The target is an Hpt domain-containing protein from Alphaproteobacteria.

Target sequence: MTERPDQAGRGKGKKMLTNGRTKRRQASKTEAADPAIFDRAQLHQYTAGNGALERELIGLFLGQFAPIRAQLDAAQSGDDWKFAAHTLKGSARSIGAPKIAALAERLETMGYPGPKRRKQAILSELDRAMAAFAMEAEKVVG

Starting antibody Fv, numbered sequentially along each chain: VH: EVQLQQSGAEVVRSGASVKLSCTASGFTSTFYIIHWVKQRPEKGLEWIGAILPSFGFTEYVPKFQGKATMTADTSSNTAYLQLSSLTSEDTAVYYCNARDLTNPDGLDYWGQGTLVTVSA VL: DIVMTQSQKFMSTSVGDRVSITCKASQNVGSALAWYQQKPGQSPKLMIYFASSRYTGVPDRFTGSGSGTDFTLTISNMQSEDLADYFCQQSYGSPFTFGAGTKLELK

Predicted structure:
């Protein structure tokens, strides 16, 4: 159906197609834009669909968050900071948490000591993303 | 040992509101989720929604949006369920259930239930 | 919503019997199915999760089986303390939904 623009019902290109392909334009470029909270298909692939294993891995990931979060707060060097952010990024990618992985990558790239306000904003967003992930993951495995 | 203690039975008039509480003790994880469950004898068990108290994060089953409001007070480890605009359909036993997502043996913590009776 | 159907509302049984309670899901829920026991005046108690995994402290006489849409809770050598309501619950999709329950009664 034809797109409705704002002036006469035609949008400003909300439905722009990347390279003319029908794939949702965001999918090929979404790493930076708005990653999913929980990508169950990725976790399902690693566990071969074993629900009990998925639940156990989710529990381990969630249990690691408080120590990793404390390591970020307590970091006293670029190496400490990078290690904690990199660990979280890798764990989040493995468990199917691309939003958390993207936030961890932003923390890693920002470096140490980093701008205080930006650091705190990303950490707050990380905390909210973890809560959202927990709620989504419970629905799948719980 | 994890324990959930719920507030006592309520008799309330149609149209009023009621606020139920569920106090948790013994949890060591920040990722425990409190679920609220409604039980009527002929209608069985229904999930109302869930709250993650450490983060203040809530999610409601759509049919209970507007009817139920979940909050938590982390300083007292207490979750609350407020029910508004009460009708006879709200007469039920209400349970809180806690699940510690970091503990595979921590899936079955229940409060004792609170009976809410809505009178005309 | 995923509808969970327990076709028998009541089952008459005797101590020592083998009892099988069935539950059917309106769509494939894999193994994301739990069984709860509830006695009068008490909260639900988790017996089986992931269709066939026995929860901690649950006696060996309780066995869960099935996957997909058809599930069974079997109680071998039924004891008087097993007289209760039994509910299945799916956790595959939101909202989580329960069966209407099966009440075990003495003959």
């Amino acid at each position: 159906m034809t797109e409705r623009p704002d002036q006469a019902g035609r949008g400003k290109g909300k439905k722009m197609l990347t390279n003319g392909r029908t794939k949702r334009r965001q999918a090929s470029k979404t790493e930076a834009a708005d990653p999913a909270i929980f990508d169950r298909a990725q976790l399902h692939q690693y566990t071969a669909g074993n629900g009990a294993l998925e639940r156990e891995l989710i529990g381990l990931f969630l249990g690691q968050f408080a120590p990793i979060r404390a390591q970020l707060d307590a970091a006293q060097s670029g190496d400490d900071w990078k290690f904690a952010a990199h660990t979280l990024k890798g764990s989040a990618r493995s468990i199917g948490a691309p939003k958390i992985a993207a936030l961890a990558e932003r923390l890693e790239t920002m470096g140490y000591p980093g701008p205080k306000r930006r650091k705190q904003a990303i950490l707050s967003e990380l905390d909210r993303a973890m809560a959202a992930f927990a709620m989504e993951a419970e629905k799948v495995v719980g | 040992e994890v324990q959930l203690q719920q507030s006592g039975a309520e008799v309330v008039r149609s149209g009023a509101s009621v606020k139920l509480s569920c106090t948790a003790s013994g949890f060591t994880s920040t990722f425990y989720i409190i679920h609220w469950v409604k039980q009527r004898p002929e209608k069985g068990l229904e999930w109302i929604g869930a709250i993650l108290p450490s983060f203040g994060f809530t999610e409601y089953v759509p049919k209970f949006q507007g009817k139920a409001t979940m909050t938590a007070d982390t300083s007292s480890n207490t979750a609350y369920l407020q029910l508004s605009s009460l009708t006879s359909e709200d007469t039920a036993v209400y349970y809180c259930n806690a699940r510690d997502l970091t503990n595979p043996d921590g899936l079955d913590y229940w409060g004792q239930g609170t009976l809410v009776t809505v009178s005309a | 919503d995923i509808v969970m159907t327990q076709s028998q509302k009541f089952m008459s049984t005797s101590v020592g019997d083998r009892v099988s309670i069935t539950c059917k899901a309106s769509q494939n829920v894999g193994s994301a199915l739990a069984w709860y026991q509830q006695k009068p005046g008490q909260s639900p108690k988790l017996m089986i999760y992931f269709a066939s995994s026995r929860y901690t402290g649950v006696p060996d006489r309780f066995t869960g089986s099935g996957s997909g849409t058809d599930f069974t809770l079997t109680i071998s050598n039924m004891q008087s303390e097993d007289l209760a309501d039994y509910f299945c619950q799916q956790s595959y999709g939101s909202p989580f939904t329960f069966g209407a329950g099966t009440k075990l009664e003495l003959k």

All structures here are computed, and each effect on binding is judged from how a structure prediction model rates the interface, not from measurement.

## Step 1: Both CDR3 loops

What do VH Thr102His and VL Phe96Gln do to the starting design?

Result: Predicted affinity falls sharply. Originally, VH Thr102 rests against target Leu62 and VL Phe96 against target Lys139. The variant cannot be placed reliably, so its contacts offer no explanation, and the starting design remains the baseline.

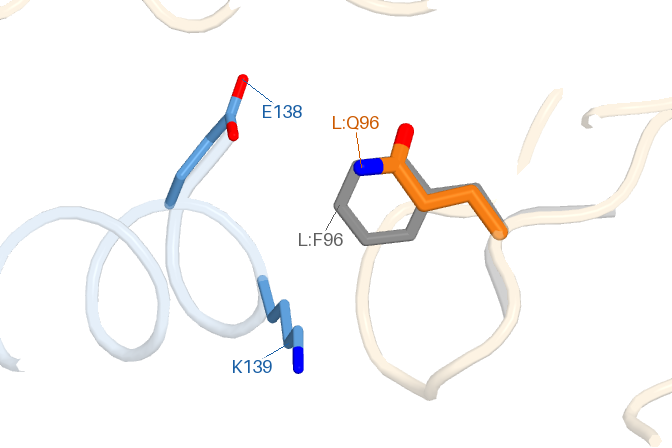
VL Phe96Gln is overlaid on the earlier pose near target Glu138 and Lys139, with the old side chain gray, the new one orange and target residues blue. Dashes in these pictures mark polar contacts in a single prediction; only those that persist from model to model count as bonds in the text.

## Step 2: A hydroxyl in CDR-H2

How does VH Phe57Tyr fare?

Result: It ranks better and becomes the baseline. The ring still covers target Ala131, Ala132 and Met135. Nearby, VH Glu59 gains contact with target Met135 and no longer sits close to the like-charged target Glu136, so the benefit may be partly indirect.

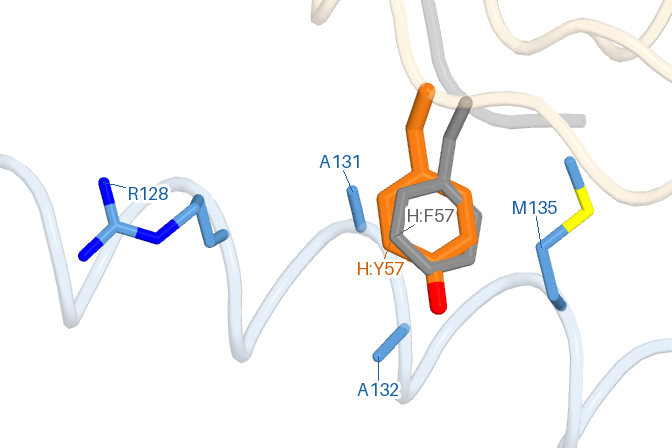
VH Phe57Tyr is shown with target Arg128, Ala131, Ala132 and Met135.

## Step 3: Proline out, proline in

What follows from VH Pro104Lys with VL Tyr92Pro?

Result: Predicted affinity rises, and both substitutions are kept. VH position 104 has no consistent target contact before or after, and VL position 92 goes from grazing target Arg40 and Lys139 to grazing only the lysine.

The pose shifts, however: VH Leu52 meets target Met135 and VL Ser91 meets target Lys139. This packing may outweigh the return of VH Glu59 toward target Glu136 and a lost hydrogen bond from VH Arg99 to the target Gly142 backbone.

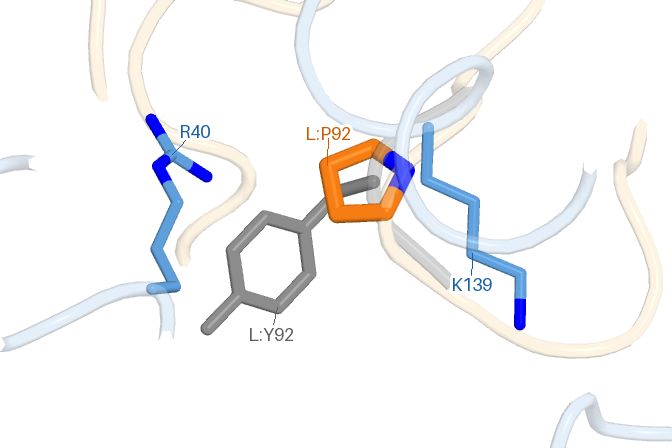
VL Tyr92Pro is shown with target Arg40 and Lys139.

## Step 4: Across three loops

What happens with VH Thr30Leu/Asn103Pro/Gly106Lys and VL Phe96Trp?

Result: The design ranks better, and all four join the baseline. Three previously unengaged VH positions now reach the target. Leu30 lies against target Ala66, the Pro103 backbone hydrogen-bonds to target Arg55, and Lys106 bonds to the backbone of the target's last residue, Gly142.

The VH Asp100 and Lys104 backbones also bond to target Arg55, perhaps because proline stiffens the loop in a suitable shape. VL Trp96 keeps the phenylalanine's contact with target Glu138 but not Lys139, while VL Phe50 gains target Val141. No single substitution can be credited.

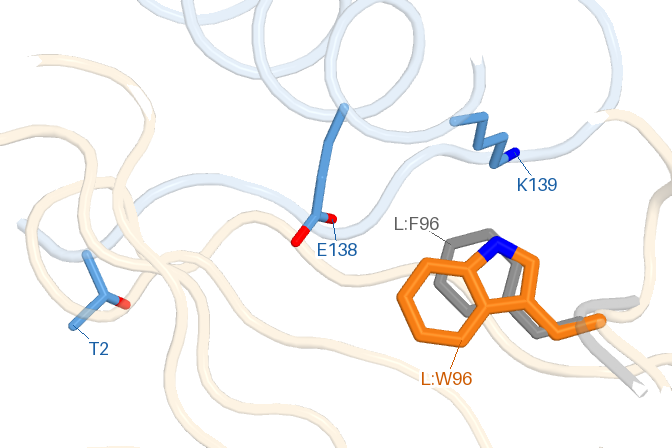
VL Phe96Trp is shown with target Thr2, Glu138 and Lys139.

## Step 5: CDR-H2 and the CDR3 loops

How do VH Tyr57Val/Leu101Asn/Pro103Glu and VL Pro92Gln compare with the baseline?

Result: They rank far worse and are dropped. In the baseline, VH Tyr57 spans target Arg128, Ala131, Ala132 and Met135, while VH Leu101 sits among target Leu62, Ala137, Glu138 and Val141. Shrinking one and making the other polar plausibly costs packing, and removing two prolines may loosen the loops. No dependable pose is available to check this.

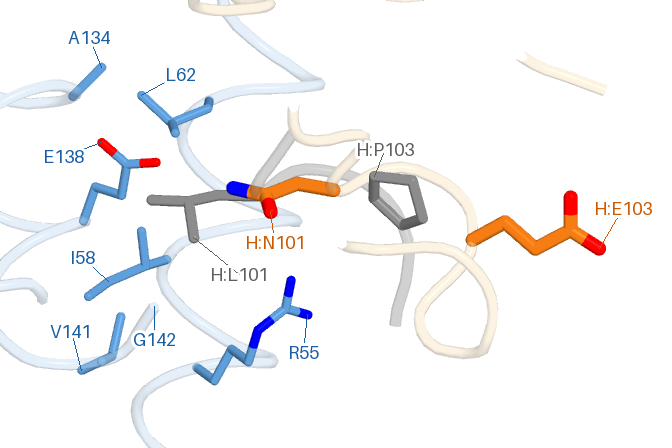
VH Leu101Asn/Pro103Glu is overlaid on the earlier pose, with target residues including Arg55, Leu62, Glu138 and Val141.

## Step 6: A ring and an acid

What is the effect of VH Phe55Val/Asp100Thr?

Result: Predicted affinity falls steeply, so the baseline stands. VH Phe55 normally touches target Phe65, Asp127 and Ala131, a reach valine probably lacks. Replacing VH Asp100 could also disturb its backbone bond to target Arg55. The variant's placement is uncertain, and either substitution could be responsible.

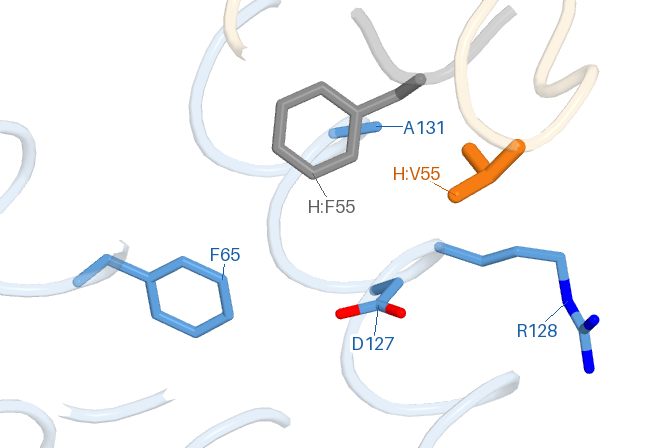
VH Phe55Val is shown with target Phe65, Asp127, Arg128 and Ala131.

## Step 7: A hydroxyl in CDR-H1

How does VH Phe31Tyr fare?

Result: It ranks worse and is not kept. Phenylalanine occupies a hydrophobic patch of target Leu62, Phe65, Met130 and Ala134. Tyrosine retains only Leu62 and Ala134, and VH Leu30 loses target Ala66, although VL Phe50 gains target Arg55. The patch seems to accommodate a polar hydroxyl poorly.

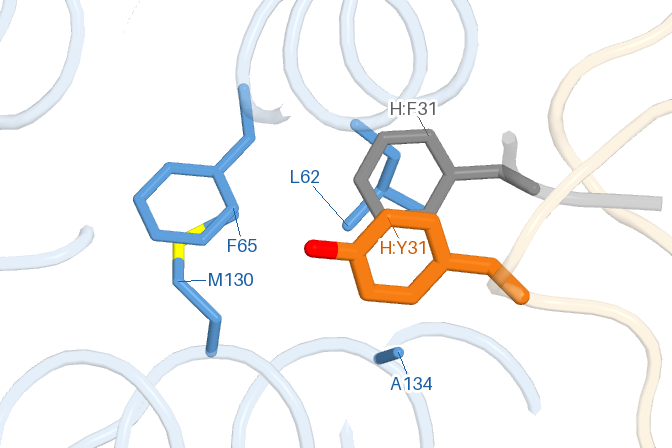
VH Phe31Tyr is shown with target Leu62, Phe65, Met130 and Ala134.

## Step 8: A branched side chain

What does VH Thr102Ile change?

Result: Predicted affinity holds about level, and the baseline keeps threonine. Both branched side chains lie against target Leu62 and Gly63, while VL Phe50 loses target Val141 in the variant. The threonine hydroxyl appears dispensable, but extra hydrophobic bulk brings no evident gain.

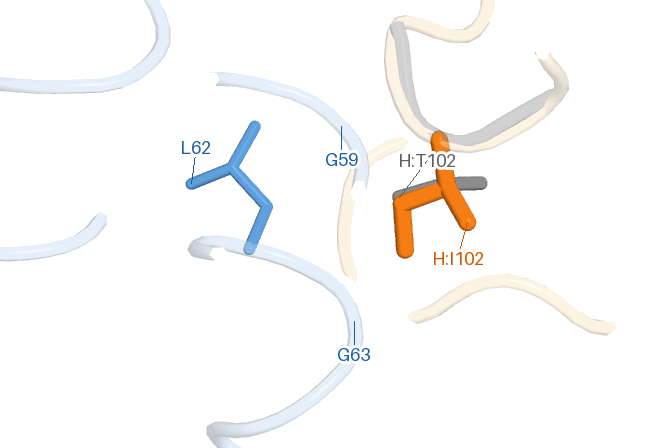
VH Thr102Ile is shown with target Gly59, Leu62 and Gly63.

## Step 9: CDR-H1 and CDR-H3

What comes of VH Ile33Val/Leu101Asn/Pro103Asn/Lys106Gly?

Result: The variant ranks far worse and is set aside. It alters VH residues that contact target Met135 and Glu138 (Ile33), Arg55 (Pro103) and Gly142 (Lys106), and no trustworthy pose emerges. VH Leu101Asn is shared with step 5, which suggests, without isolating it, that a polar amide suits this largely nonpolar site poorly.

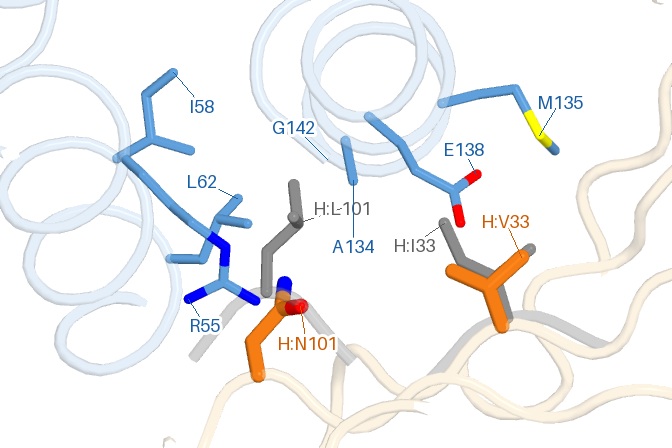
VH Ile33Val/Leu101Asn is overlaid on the earlier pose, with target residues including Leu62, Ala134, Met135 and Glu138.

## Step 10: Two aliphatic replacements

Where does VH Phe31Leu/Thr102Val rank?

Result: It ranks far worse, leaving the baseline unchanged. VH Leu31 reaches only target Leu62, giving up Phe65, Met130 and Ala134, whereas VH Val102 preserves threonine's contacts. VH Asp100 also loses target Arg55, and VL Phe50 loses target Val141. Since isoleucine is tolerated at VH position 102, the missing ring is the likelier cause.

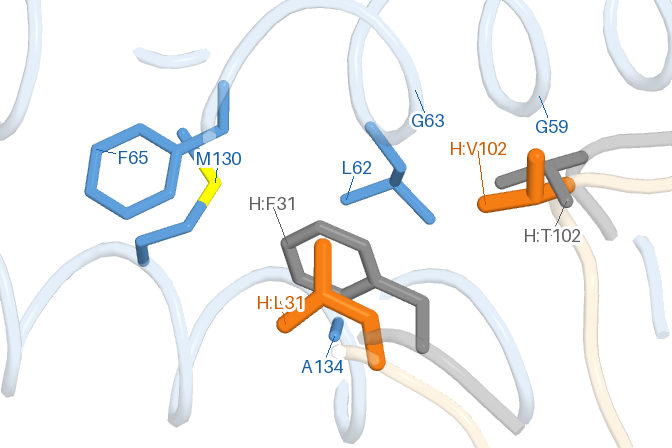
VH Phe31Leu/Thr102Val is shown with target Gly59, Leu62, Gly63, Phe65, Met130 and Ala134.

## Step 11: Lysine and serine

What does VH Ile33Lys/Thr102Ser do?

Result: Predicted affinity falls, and neither is kept. VH Lys33 maintains packing against target Met135 and Glu138, adding a salt bridge to that glutamate and a hydrogen bond to the target Ala134 backbone. But VH Glu59 loses its salt bridge to target Lys139, VH Arg99 loses target Glu138, and VH Ser102 only brushes the surface threonine covered. These losses apparently outweigh the new bonds.

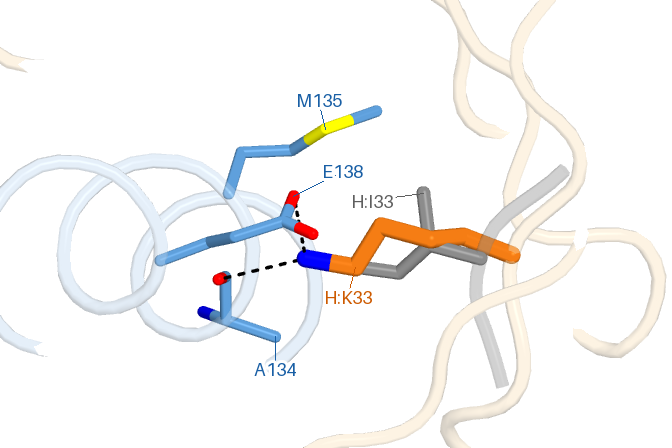
VH Ile33Lys is shown with target Ala134, Met135 and Glu138.

## Step 12: An aromatic on each chain

How does the design respond to VH Phe31Asn and VL Trp96Tyr?

Result: It ranks worse, so the baseline stays. VH Asn31 touches target Leu62 and bonds to its backbone but leaves the rest of the hydrophobic patch. VL Tyr96 trades packing against target Glu138 for a hydrogen bond to it, and contacts target Lys139.

VH Trp47 gains target Met135, but VH Thr102 loses target Leu62, and VH Asp100 and Pro103 release target Arg55. Again, new polar bonds seem insufficient compensation.

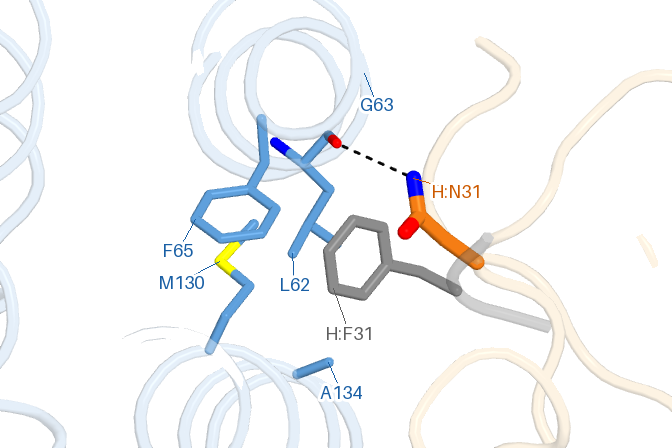
VH Phe31Asn is shown with target Leu62, Gly63, Phe65, Met130 and Ala134.

## Step 13: An amide and an acid

What happens with VH Phe31Gln/Glu59Asp?

Result: A large fall in predicted affinity rules the pair out. Glutamine puts a polar group where VH Phe31 meets the hydrophobic patch. The shorter aspartate may miss VH Glu59's contact with target Met135 and its salt bridge to target Lys139. Both explanations are tentative, because the variant has no well-defined pose.

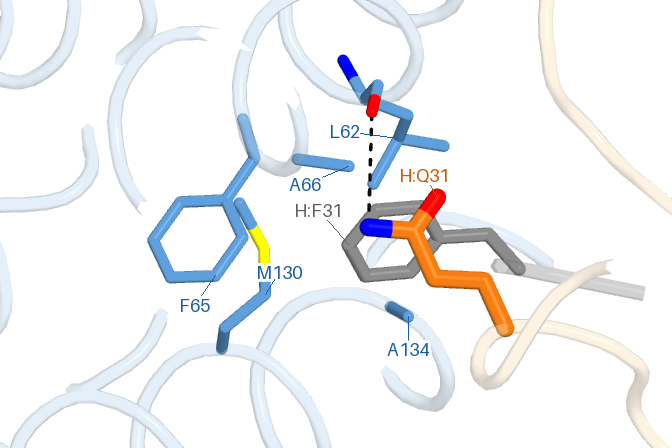
VH Phe31Gln is shown with target Leu62, Phe65, Ala66, Met130 and Ala134.

## Step 14: All three VH loops

How does VH Phe31Ile/Tyr57Ile/Glu59Met/Leu107Met compare?

Result: It ranks far worse and is discarded. Two packing rings and the salt bridge to target Lys139 go at once, while VH Leu107 only skims target Arg55 to begin with. The new contacts cannot be modelled with confidence, but hydrophobic character alone appears insufficient.

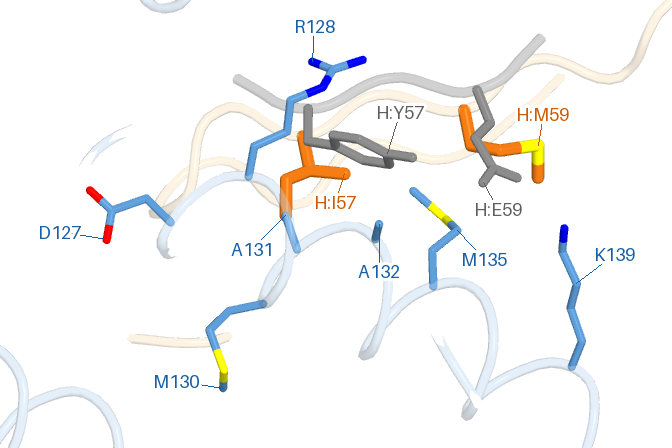
VH Tyr57Ile/Glu59Met is overlaid on the earlier pose, with target residues including Arg128, Ala131, Ala132, Met135 and Lys139.

## Step 15: A methyl and a ring

What does VH Gly56Ala/Leu101Phe change?

Result: The ranking is essentially unchanged, and the baseline is retained. VH position 56 makes no lasting target contact either way. VH Phe101 keeps leucine's partners and adds target Ile58 and Gly142, while VH Thr102 gains target Gly59. Against that, VH Arg99, Asp100 and Lys106 lose their interactions with target Glu138, Arg55 and Gly142, respectively. Gains and losses may cancel.

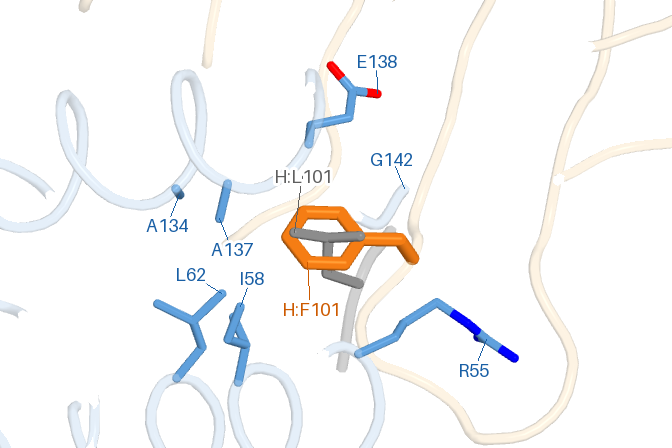
VH Leu101Phe is shown with target residues including Ile58, Leu62, Ala137, Glu138 and Gly142.

## What does this target want from a binder?

The best design comes from step 4 and ranks far better than the start, with a confidently predicted interface. It carries VH Thr30Leu/Phe57Tyr/Asn103Pro/Pro104Lys/Gly106Lys and VL Tyr92Pro/Phe96Trp.

Final sequence: VH: EVQLQQSGAEVVRSGASVKLSCTASGFTSLFYIIHWVKQRPEKGLEWIGAILPSFGYTEYVPKFQGKATMTADTSSNTAYLQLSSLTSEDTAVYYCNARDLTPKDKLDYWGQGTLVTVSA VL: DIVMTQSQKFMSTSVGDRVSITCKASQNVGSALAWYQQKPGQSPKLMIYFASSRYTGVPDRFTGSGSGTDFTLTISNMQSEDLADYFCQQSPGSPWTFGAGTKLELK

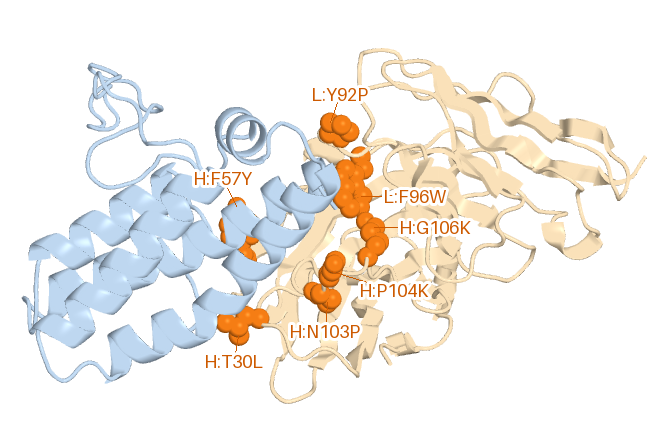
The final complex has the target in pale blue and the binder in pale orange, with side chains that differ from the start as orange spheres.

The predictions favor broad aromatic and hydrophobic packing across the target helices. Phenylalanine at VH 31 suits target Leu62, Phe65, Met130 and Ala134. VH Phe55 and Tyr57 cover the surface around target Ala131, while VH Ile33 and His35 meet target Glu138. VH 101 appears to need a large hydrophobic residue, leucine or phenylalanine, and VH 102 accepts threonine or isoleucine.

Around this core, they favor CDR-H3 backbone bonds to target Arg55, with proline at VH 103, alongside VH Leu30, VH Lys106 and VL Trp96, though these are supported only as a group.

The predictions argue against replacing VH Phe31, even with tyrosine. Less directly, the combined substitutions warn against removing the rings at VH 55 and 57, placing asparagine at VH 101, or trading established packing for extra polar bonds.